Minibinder variants against a DUF4440 domain-containing protein

The site on this DUF4440 domain-containing protein from the Telluria group posed a mixed chemical problem. Its strands and loops set arginines and acidic residues beside aromatic rings and exposed backbone, so a binder had to accommodate charge, hydrophobic surface and hydrogen bonding together. Every structure described here, and every gain, loss or tie in affinity, was computed rather than measured.

Target sequence: MKALACGICFILAQLACHPAHAAKAQPSQRAGESDVEAQLLALERQRADAILRRDAPALRELMDRYYRHVESRGRVRSKTELLTALERGDFRFQLYESETADVQLLPGGQSAVVAGVFRSQQKGGKLFRGRYVHVWVREPEGWKNTYHQGTEIKQAADQSACN

Starting minibinder, 67 residues: REIAKYLNDKFGESFEKDLYKFYLENIYLSIDEIYEKFKAVQKDLAKSDDEEVEEAVKNLIRQFIQD

Folding the sequences together gives this model.
């Protein structure tokens, strides 16, 4: 029958009010990012050109089968619906181009977001200016566009009632 | 807009607005189909029977599509 007394150290856990901030950006795929950016910028130009020229075969090759198209005014089209509308002449743009394109390669390198500003003008219509987002996915055959969404930009300088 | 003003002057000041509402209700139709359906319910348009007017109306519908 033995009683054991064991001395115990009190552990003082003093929490600093604020941990040290991470000084580094997340590791980047910088060695490959400029090549991917150049590829996607070229594909963005090809996409805009295909719409402008109504080149349905070229546009079809740029898109995967899951493609979803959300117009700046809220109409939603599938890949098939977009291509059918293009072929039947519902789009007759005399201007369709990107003003800006900001490429973001996502972690893992299999998806990218391209965002920017575009301009469009239907034949006989007024100039439209909007923001867009595109999602591109890497596939064995190359990058494919899987998503488009636009949002109208109303220019304050051009509007007498910018509310 | 010159097209919208031209058509509003011919068919009433609400013509563009009425056509836009009709477009939204028939958004999955082709422009040709929307035109024919709108013509069926817009008596003055049906009576015009004018190719220039038909093309102007279709071009106005196209202007509702921006991207």
């Amino acid at each position: 029958m033995k009683a054991l007394a064991c001395g115990i150290c009190f552990i003082l856990a003093q929490l600093a009010c604020h941990p040290a901030h991470a000084a580094k950006a997340q590791p980047s795929q910088r060695a490959g990012e400029s090549d991917v950016e150049a590829q996607l910028l070229a594909l963005e130009r090809q996409r805009a050109d295909a719409i402008l020229r109504r080149d349905a075969p070229a546009l079809r090759e740029l898109m995967d089968r899951y493609y979803r198209h959300v117009e700046s005014r809220g109409r939603v089209r599938s890949k098939t619906e977009l291509l059918t509308a293009l072929e039947r002449g519902d789009f007759r743009f005399q201007l369709y181009e990107s003003e800006t394109a900001d490429v973001q390669l996502l972690p893992g390198g299999q998806s990218a977001v391209v965002a920017g500003v575009f301009r469009s003008q239907q034949k006989g219509g007024k100039l439209f200016r909007g923001r867009y987002v595109h999602v591109w996915v890497r596939e064995p055959e190359g990058w494919k566009n899987t998503y488009h969404q636009g949002t109208e930009i109303k220019q304050a300088a051009d509007q007498s009632a910018c509310n | 807009r010159e097209i919208a003003k031209y058509l509003n002057d011919k068919f009433g000041e609400s013509f563009e607005k009425d056509l836009y509402k009709f477009y939204l209700e028939n958004i999955y139709l082709s422009i040709d189909e929307i035109y024919e359906k709108f013509k069926a319910v817009q008596k003055d348009l049906a009576k015009s029977d004018d190719e220039e007017v038909e093309e102007a109306v279709k071009n106005l519908i196209r202007q509702f599509i921006q991207d």

The starting binder engaged mainly through its C-terminal residues, R62 to D67. Each candidate was made from the running best and compared with it.

The first candidate carried Q66K. Binder Q66, in the terminal loop, lay against target R73 and F128 and made a backbone hydrogen bond to S120. The variant was predicted to bind far less strongly. It could not be placed reliably on the target, so repulsion between the lysine and target R73 was only a possible explanation.

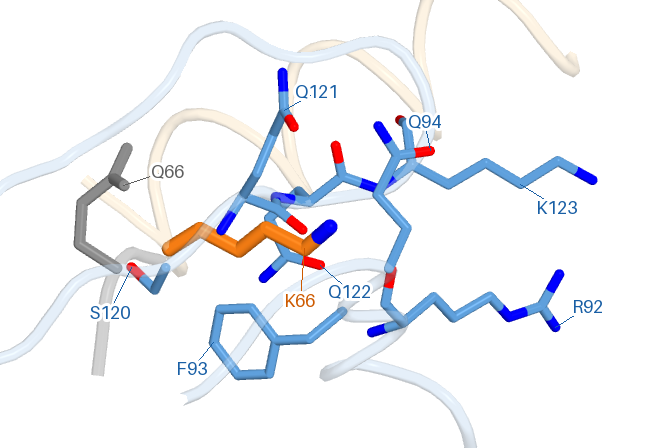
Q66K laid onto the earlier pose, with the old side chain gray, the new one orange and target residues, including F93, S120 and Q122, blue. Each close-up shows one of several predicted models, with close polar atoms joined by dashes; the discussion ignores those that don't recur across predictions.

R62T changed the binder's fifth helix, where R62 hydrogen-bonded to the backbone of target G89, rested against the like-charged R92 and bonded through its own backbone to Q122. The predicted outcome was a large loss of affinity. No dependable pose emerged, although threonine's branched side chain may have suited the helix poorly.

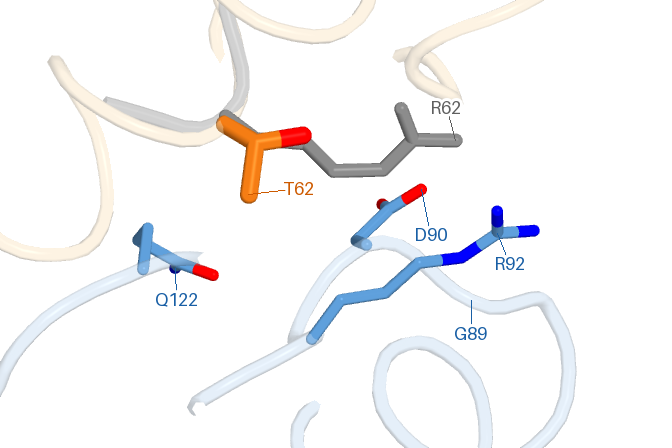
R62T laid onto the earlier pose, near target G89, D90, R92 and Q122.

R62D put an acid in place of the same arginine, beside target G89 and R92. This mutation was expected to lower affinity sharply. The binding geometry was again uncertain, but a carboxylate could have been unwelcome near target D90.

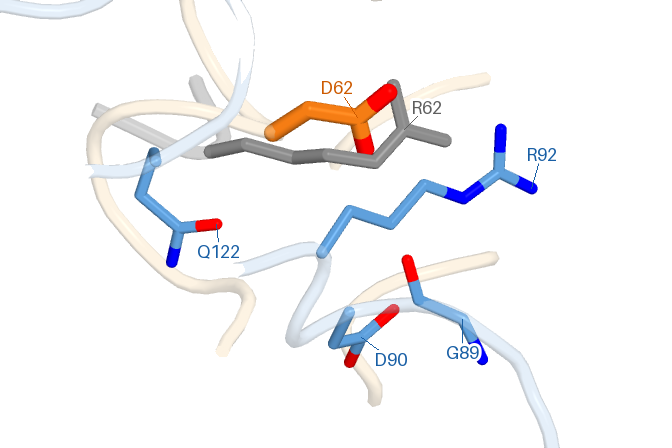
R62D laid onto the earlier pose, beside target G89, D90, R92 and Q122.

Y20E replaced a tyrosine in the binder's second helix that only grazed target R73. Relative to the running best, it was predicted to favor complex formation strongly. E20 formed a salt bridge with R73, and binder L24 settled against the same arginine. Turning a marginal contact into a charge pair likely explained the gain, and Y20E was carried forward.

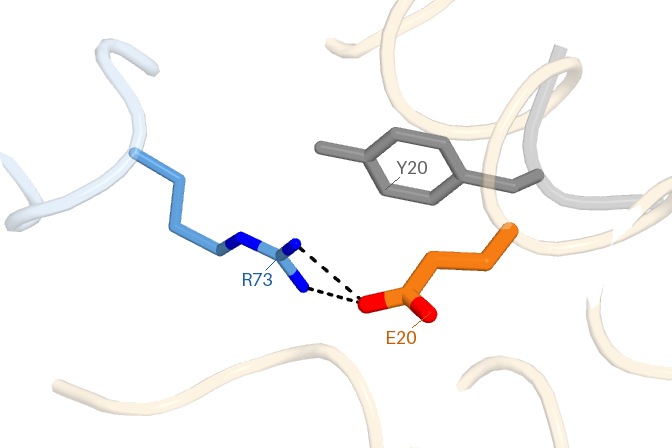
Y20E and target R73.

F64Y added a hydroxyl to a fifth-helix phenylalanine whose backbone hydrogen-bonded to target R73. As modelled, it made the binder looser. Y64 leaned on R73 while binder L24 lost its contact there, perhaps reflecting competition for the arginine. New contacts elsewhere, including a salt bridge from binder E55 to target R92, apparently did not compensate.

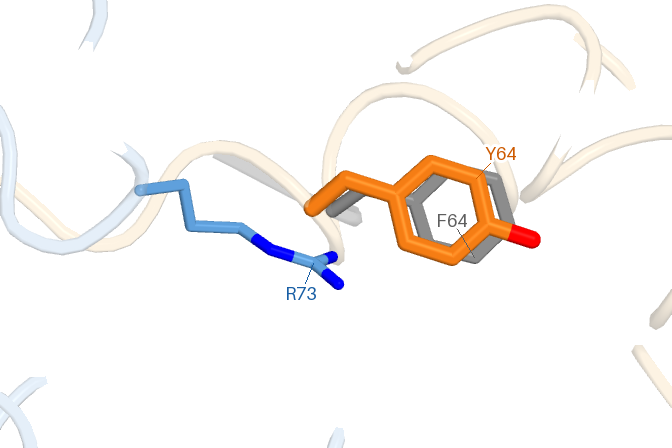
F64Y and target R73.

E2Q and R62E came together. Binder E2, in the first helix, had no steady partner, whereas R62 touched target G89 and R92. The variant was predicted to bind far less strongly, and it had no reliable pose. The resemblance to R62D pointed to the acid at position 62, though neither mutation was tested alone.

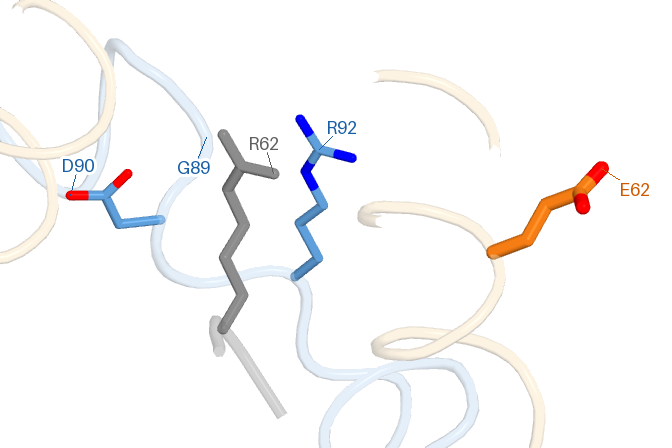
R62E laid onto the earlier pose, near target G89, D90 and R92.

D67I altered the binder's terminal aspartate, which hydrogen-bonded to target S72 and H148, lay against E71 and F118, and made a backbone bond to H69. The prediction was essentially no change in affinity. The isoleucine instead met target H69, E71, L82, F91 and F93 and bonded through its backbone to Y96, while binder Q66 lost its bond to target S120. Hydrophobic burial may have offset the lost polar contacts. The running best kept D67.

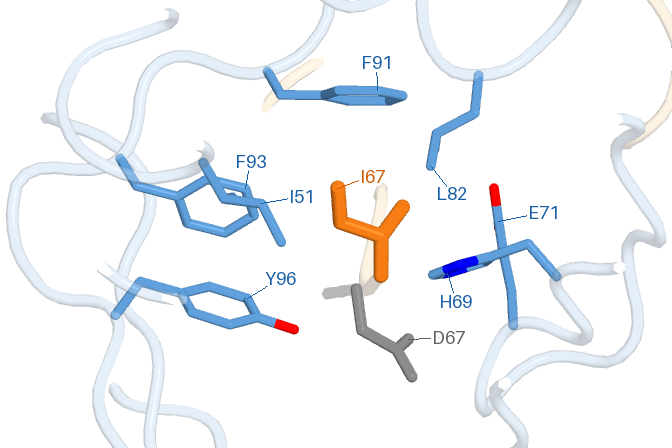
D67I among target H69, E71, L82, F91, F93 and Y96.

I65R replaced a terminal-loop isoleucine that sat against target F91 and made a backbone hydrogen bond to Q122. It was expected to lower affinity greatly. No trustworthy pose was available, but a long, charged side chain was plausibly a poor substitute for a compact hydrophobic one.

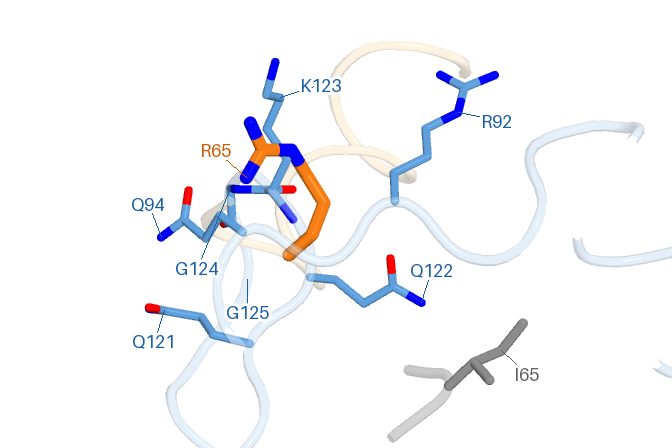
I65R laid onto the earlier pose, near target R92, Q122 and K123.

I65Y exchanged the same isoleucine, next to target F91, for an aromatic residue. It was predicted to disfavor complex formation strongly. The tyrosine retained the contacts with target F91 and Q122, touched D90 and hydrogen-bonded to R75, but binder F64 lost its backbone bond to target R73. The larger ring may have displaced the neighboring backbone.

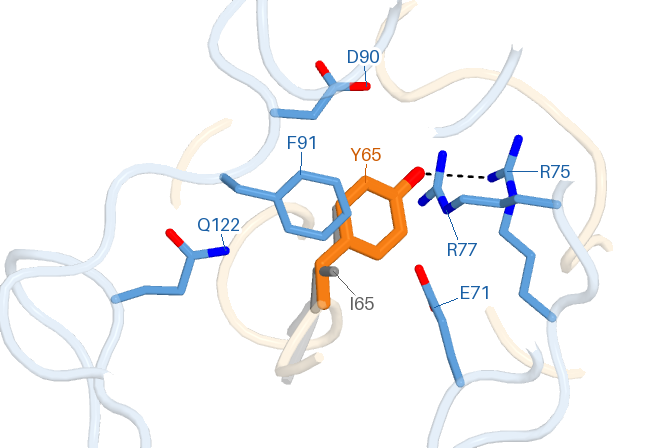
I65Y with target R75, D90, F91 and Q122.

L24A and I65T altered two hydrophobic binder residues, the second-helix leucine on target R73 and the isoleucine on target F91. The pair was expected to make the binder much looser. A24 had no steady contact, and T65 left F91 to hydrogen-bond with target E71 and R77. Polar contacts appeared not to repay the lost packing, though the cost could not be divided between the mutations.

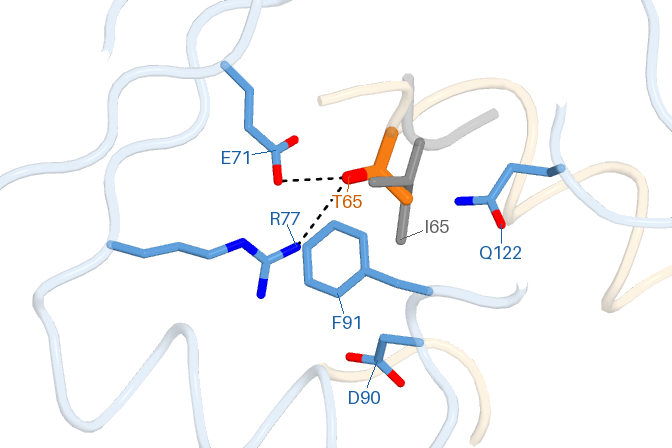
I65T with target E71, R77, F91 and Q122.

R1G and R62A removed two binder arginines, one brushing target G124 from the N-terminus and the other touching target G89 and R92. The variant was predicted to bind about as strongly and was not retained. G1 still brushed G124, A62 kept only the backbone bond to target Q122, and binder D67 gained contact with target Y96. Unless R1G masked a loss, the side-chain contacts of R62 seemed dispensable when a small, helix-friendly residue took its place.

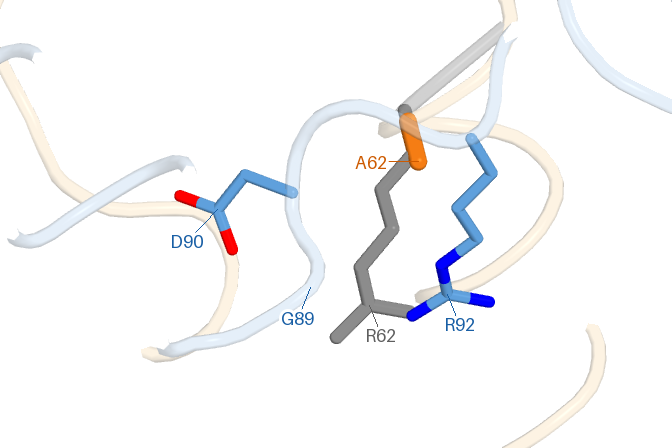
R62A near target G89, D90 and R92.

R1F and I65M changed the binder residues that skimmed target G124 and rested on target F91, respectively. The predicted result was a loss of affinity. F1 hardly reached target K126, and M65 lay against target D90 and F91. The whole pose shifted, gaining some contacts but separating binder I27 and F64 from target R73. That rearrangement may have been the cost, and either mutation could have caused it.

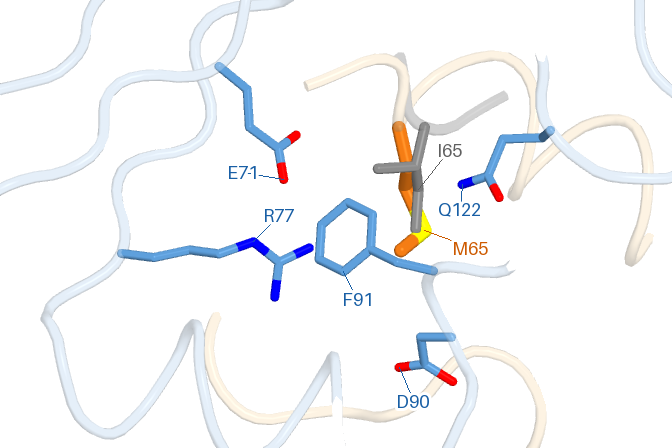
I65M with target D90, F91 and Q122.

R62D and D67V replaced the binder arginine beside target G89 and R92 and the aspartate bonded to target S72 and H148. Together they were expected to lower affinity steeply. D62 kept only its backbone bond to target Q122, V67 lay against target H69, F91 and F93, and binder L29 lost its backbone bond to target R75. The earlier R62D result made that acid the likelier cause, although valine was not tested alone.

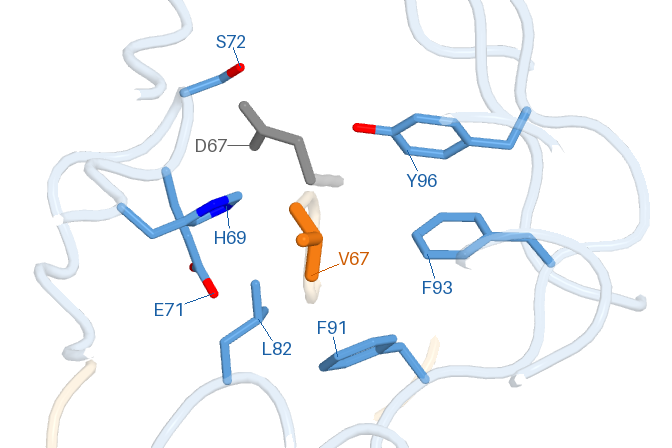
D67V among target H69, S72, F91, F93 and Y96.

R62W introduced a bulky ring where the binder arginine met target G89 and R92. Relative to the running best, it was predicted to disfavor complex formation heavily. The tryptophan lay on target D90 and R92 without bonding to G89. Since alanine had also lacked that bond, awkward bulk was the more plausible reason.

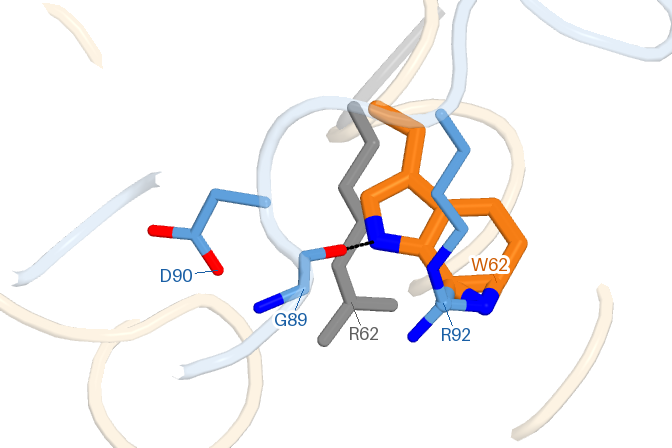
R62W near target G89, D90 and R92.

R1S and I31V shortened the binder's first residue, which glanced off target G124, and a third-helix isoleucine resting on target D90. As modelled, they made the binder tighter. S1 and V31 kept much the same contacts, and binder L24 moved off target R73, so the contacts did not explain the gain. Both mutations were carried forward.

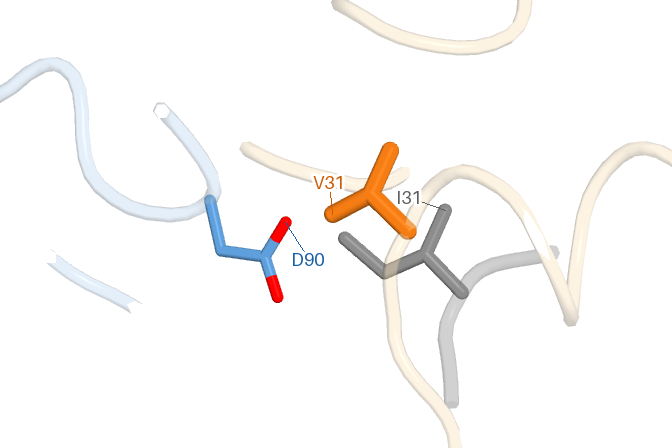
I31V and target D90.

I3V and Y23F followed. Binder I3, in the first helix, had no stable contact, and Y23, in the second, only skirted target E71 and R73. The variant was predicted to bind more strongly. V3 nestled against target G124 with a backbone-to-backbone hydrogen bond, binder S1 reached target K126, and F23 had no steady partner. A closer fit of the N-terminus to this target loop may have helped, though neither mutation was isolated. Both joined the running best.

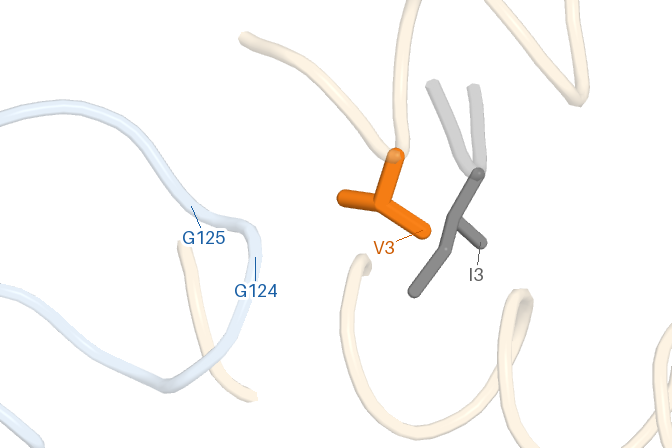
I3V beside target G124 and G125.

V31N and Q66M came next. Binder V31 touched target D90 and made a backbone bond to it, while Q66 hydrogen-bonded to target S72 and lay against R73 and F128. A loss of affinity was predicted. N31 made only faint contact with target R75 and D90, M66 kept its packing but lost the S72 bond, and the binder's N-terminus lost contacts with target G124 to K126. Any of these losses could have contributed.

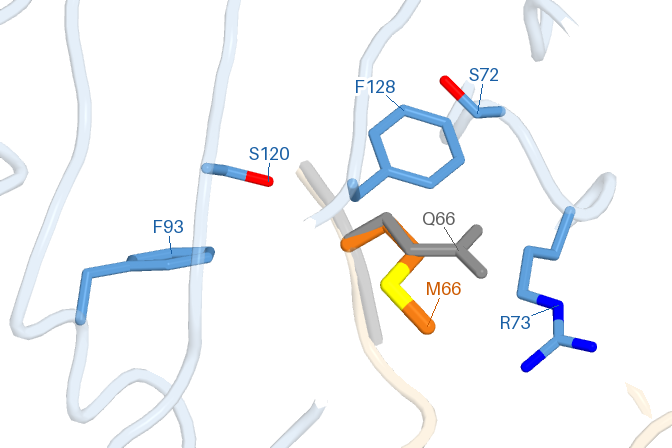
Q66M with target S72, R73, S120 and F128.

D67F put a ring in place of the binder aspartate bonded to target S72 and H148. It was expected to lower affinity. The phenylalanine reached target I51, H69, L82, F91, F93 and Y96, but the H148 bond disappeared, as did N-terminal contacts with target G124 to K126. Isoleucine had been tolerated in an earlier background, so the ring may have been too large to fit without disturbing the rest.

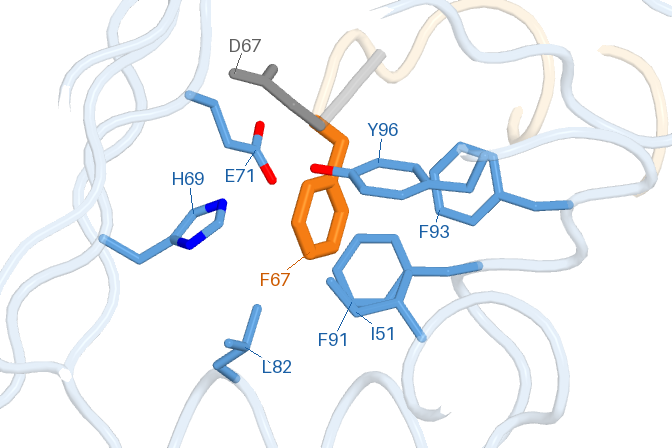
D67F among target I51, H69, L82, F91, F93 and Y96.

R62M replaced the binder arginine, which now lay against target D90, R92 and Q122 and bonded to G89. It was predicted to make the binder looser. Methionine stayed on R92 and Q122 but left G89 and D90, and the binder's N-terminal contacts again receded. A long side chain lacking arginine's polar tip may have occupied space without an equal return.

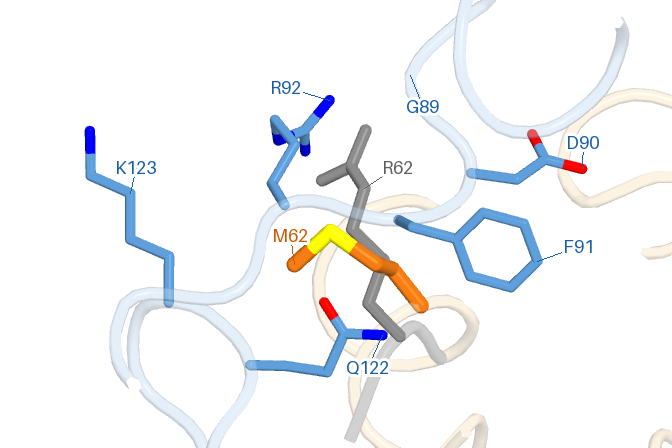
R62M near target G89, D90, R92 and Q122.

The best design overall combined R1S, I3V, Y20E, Y23F and I31V. It was predicted to bind far more strongly than the start, with a confidently modelled interface.

Final sequence: SEVAKYLNDKFGESFEKDLEKFFLENIYLSVDEIYEKFKAVQKDLAKSDDEEVEEAVKNLIRQFIQD

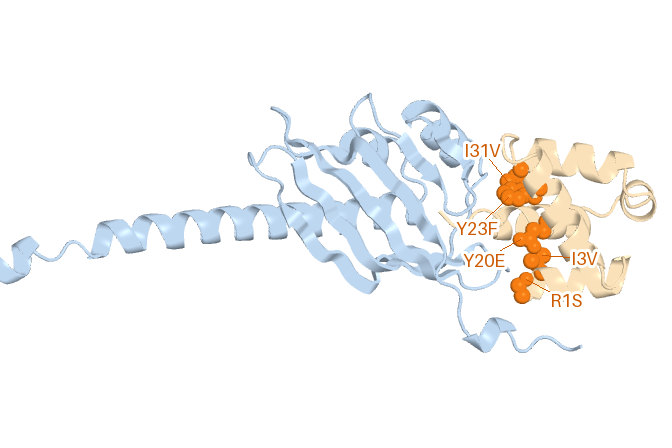
The final complex, with the target pale blue, the binder pale orange and side chains that differ from the start as orange spheres.

The predictions favored a binder with glutamate at position 20 to pair with target R73, supported by a C-terminal segment bonded through its backbone to target Q122, S120 and H69. In that segment they preferred phenylalanine to tyrosine at 64, isoleucine at 65 against target F91, and glutamine at 66 beside target S72, R73 and F128. Binder position 62 suited arginine, with alanine tolerated alongside R1G, and position 67 accepted either a hydrogen-bonding aspartate or a hydrophobic isoleucine.

Elsewhere, the favored design held target R75 with the backbone of binder residues 27 to 29, and placed S1 and V3 along target G124 to K126 and V31 on target D90, although those smaller side chains were introduced only in paired mutations. The predictions argued against acids, threonine, tryptophan or methionine at binder position 62, arginine or tyrosine at 65, lysine at 66 and phenylalanine at 67.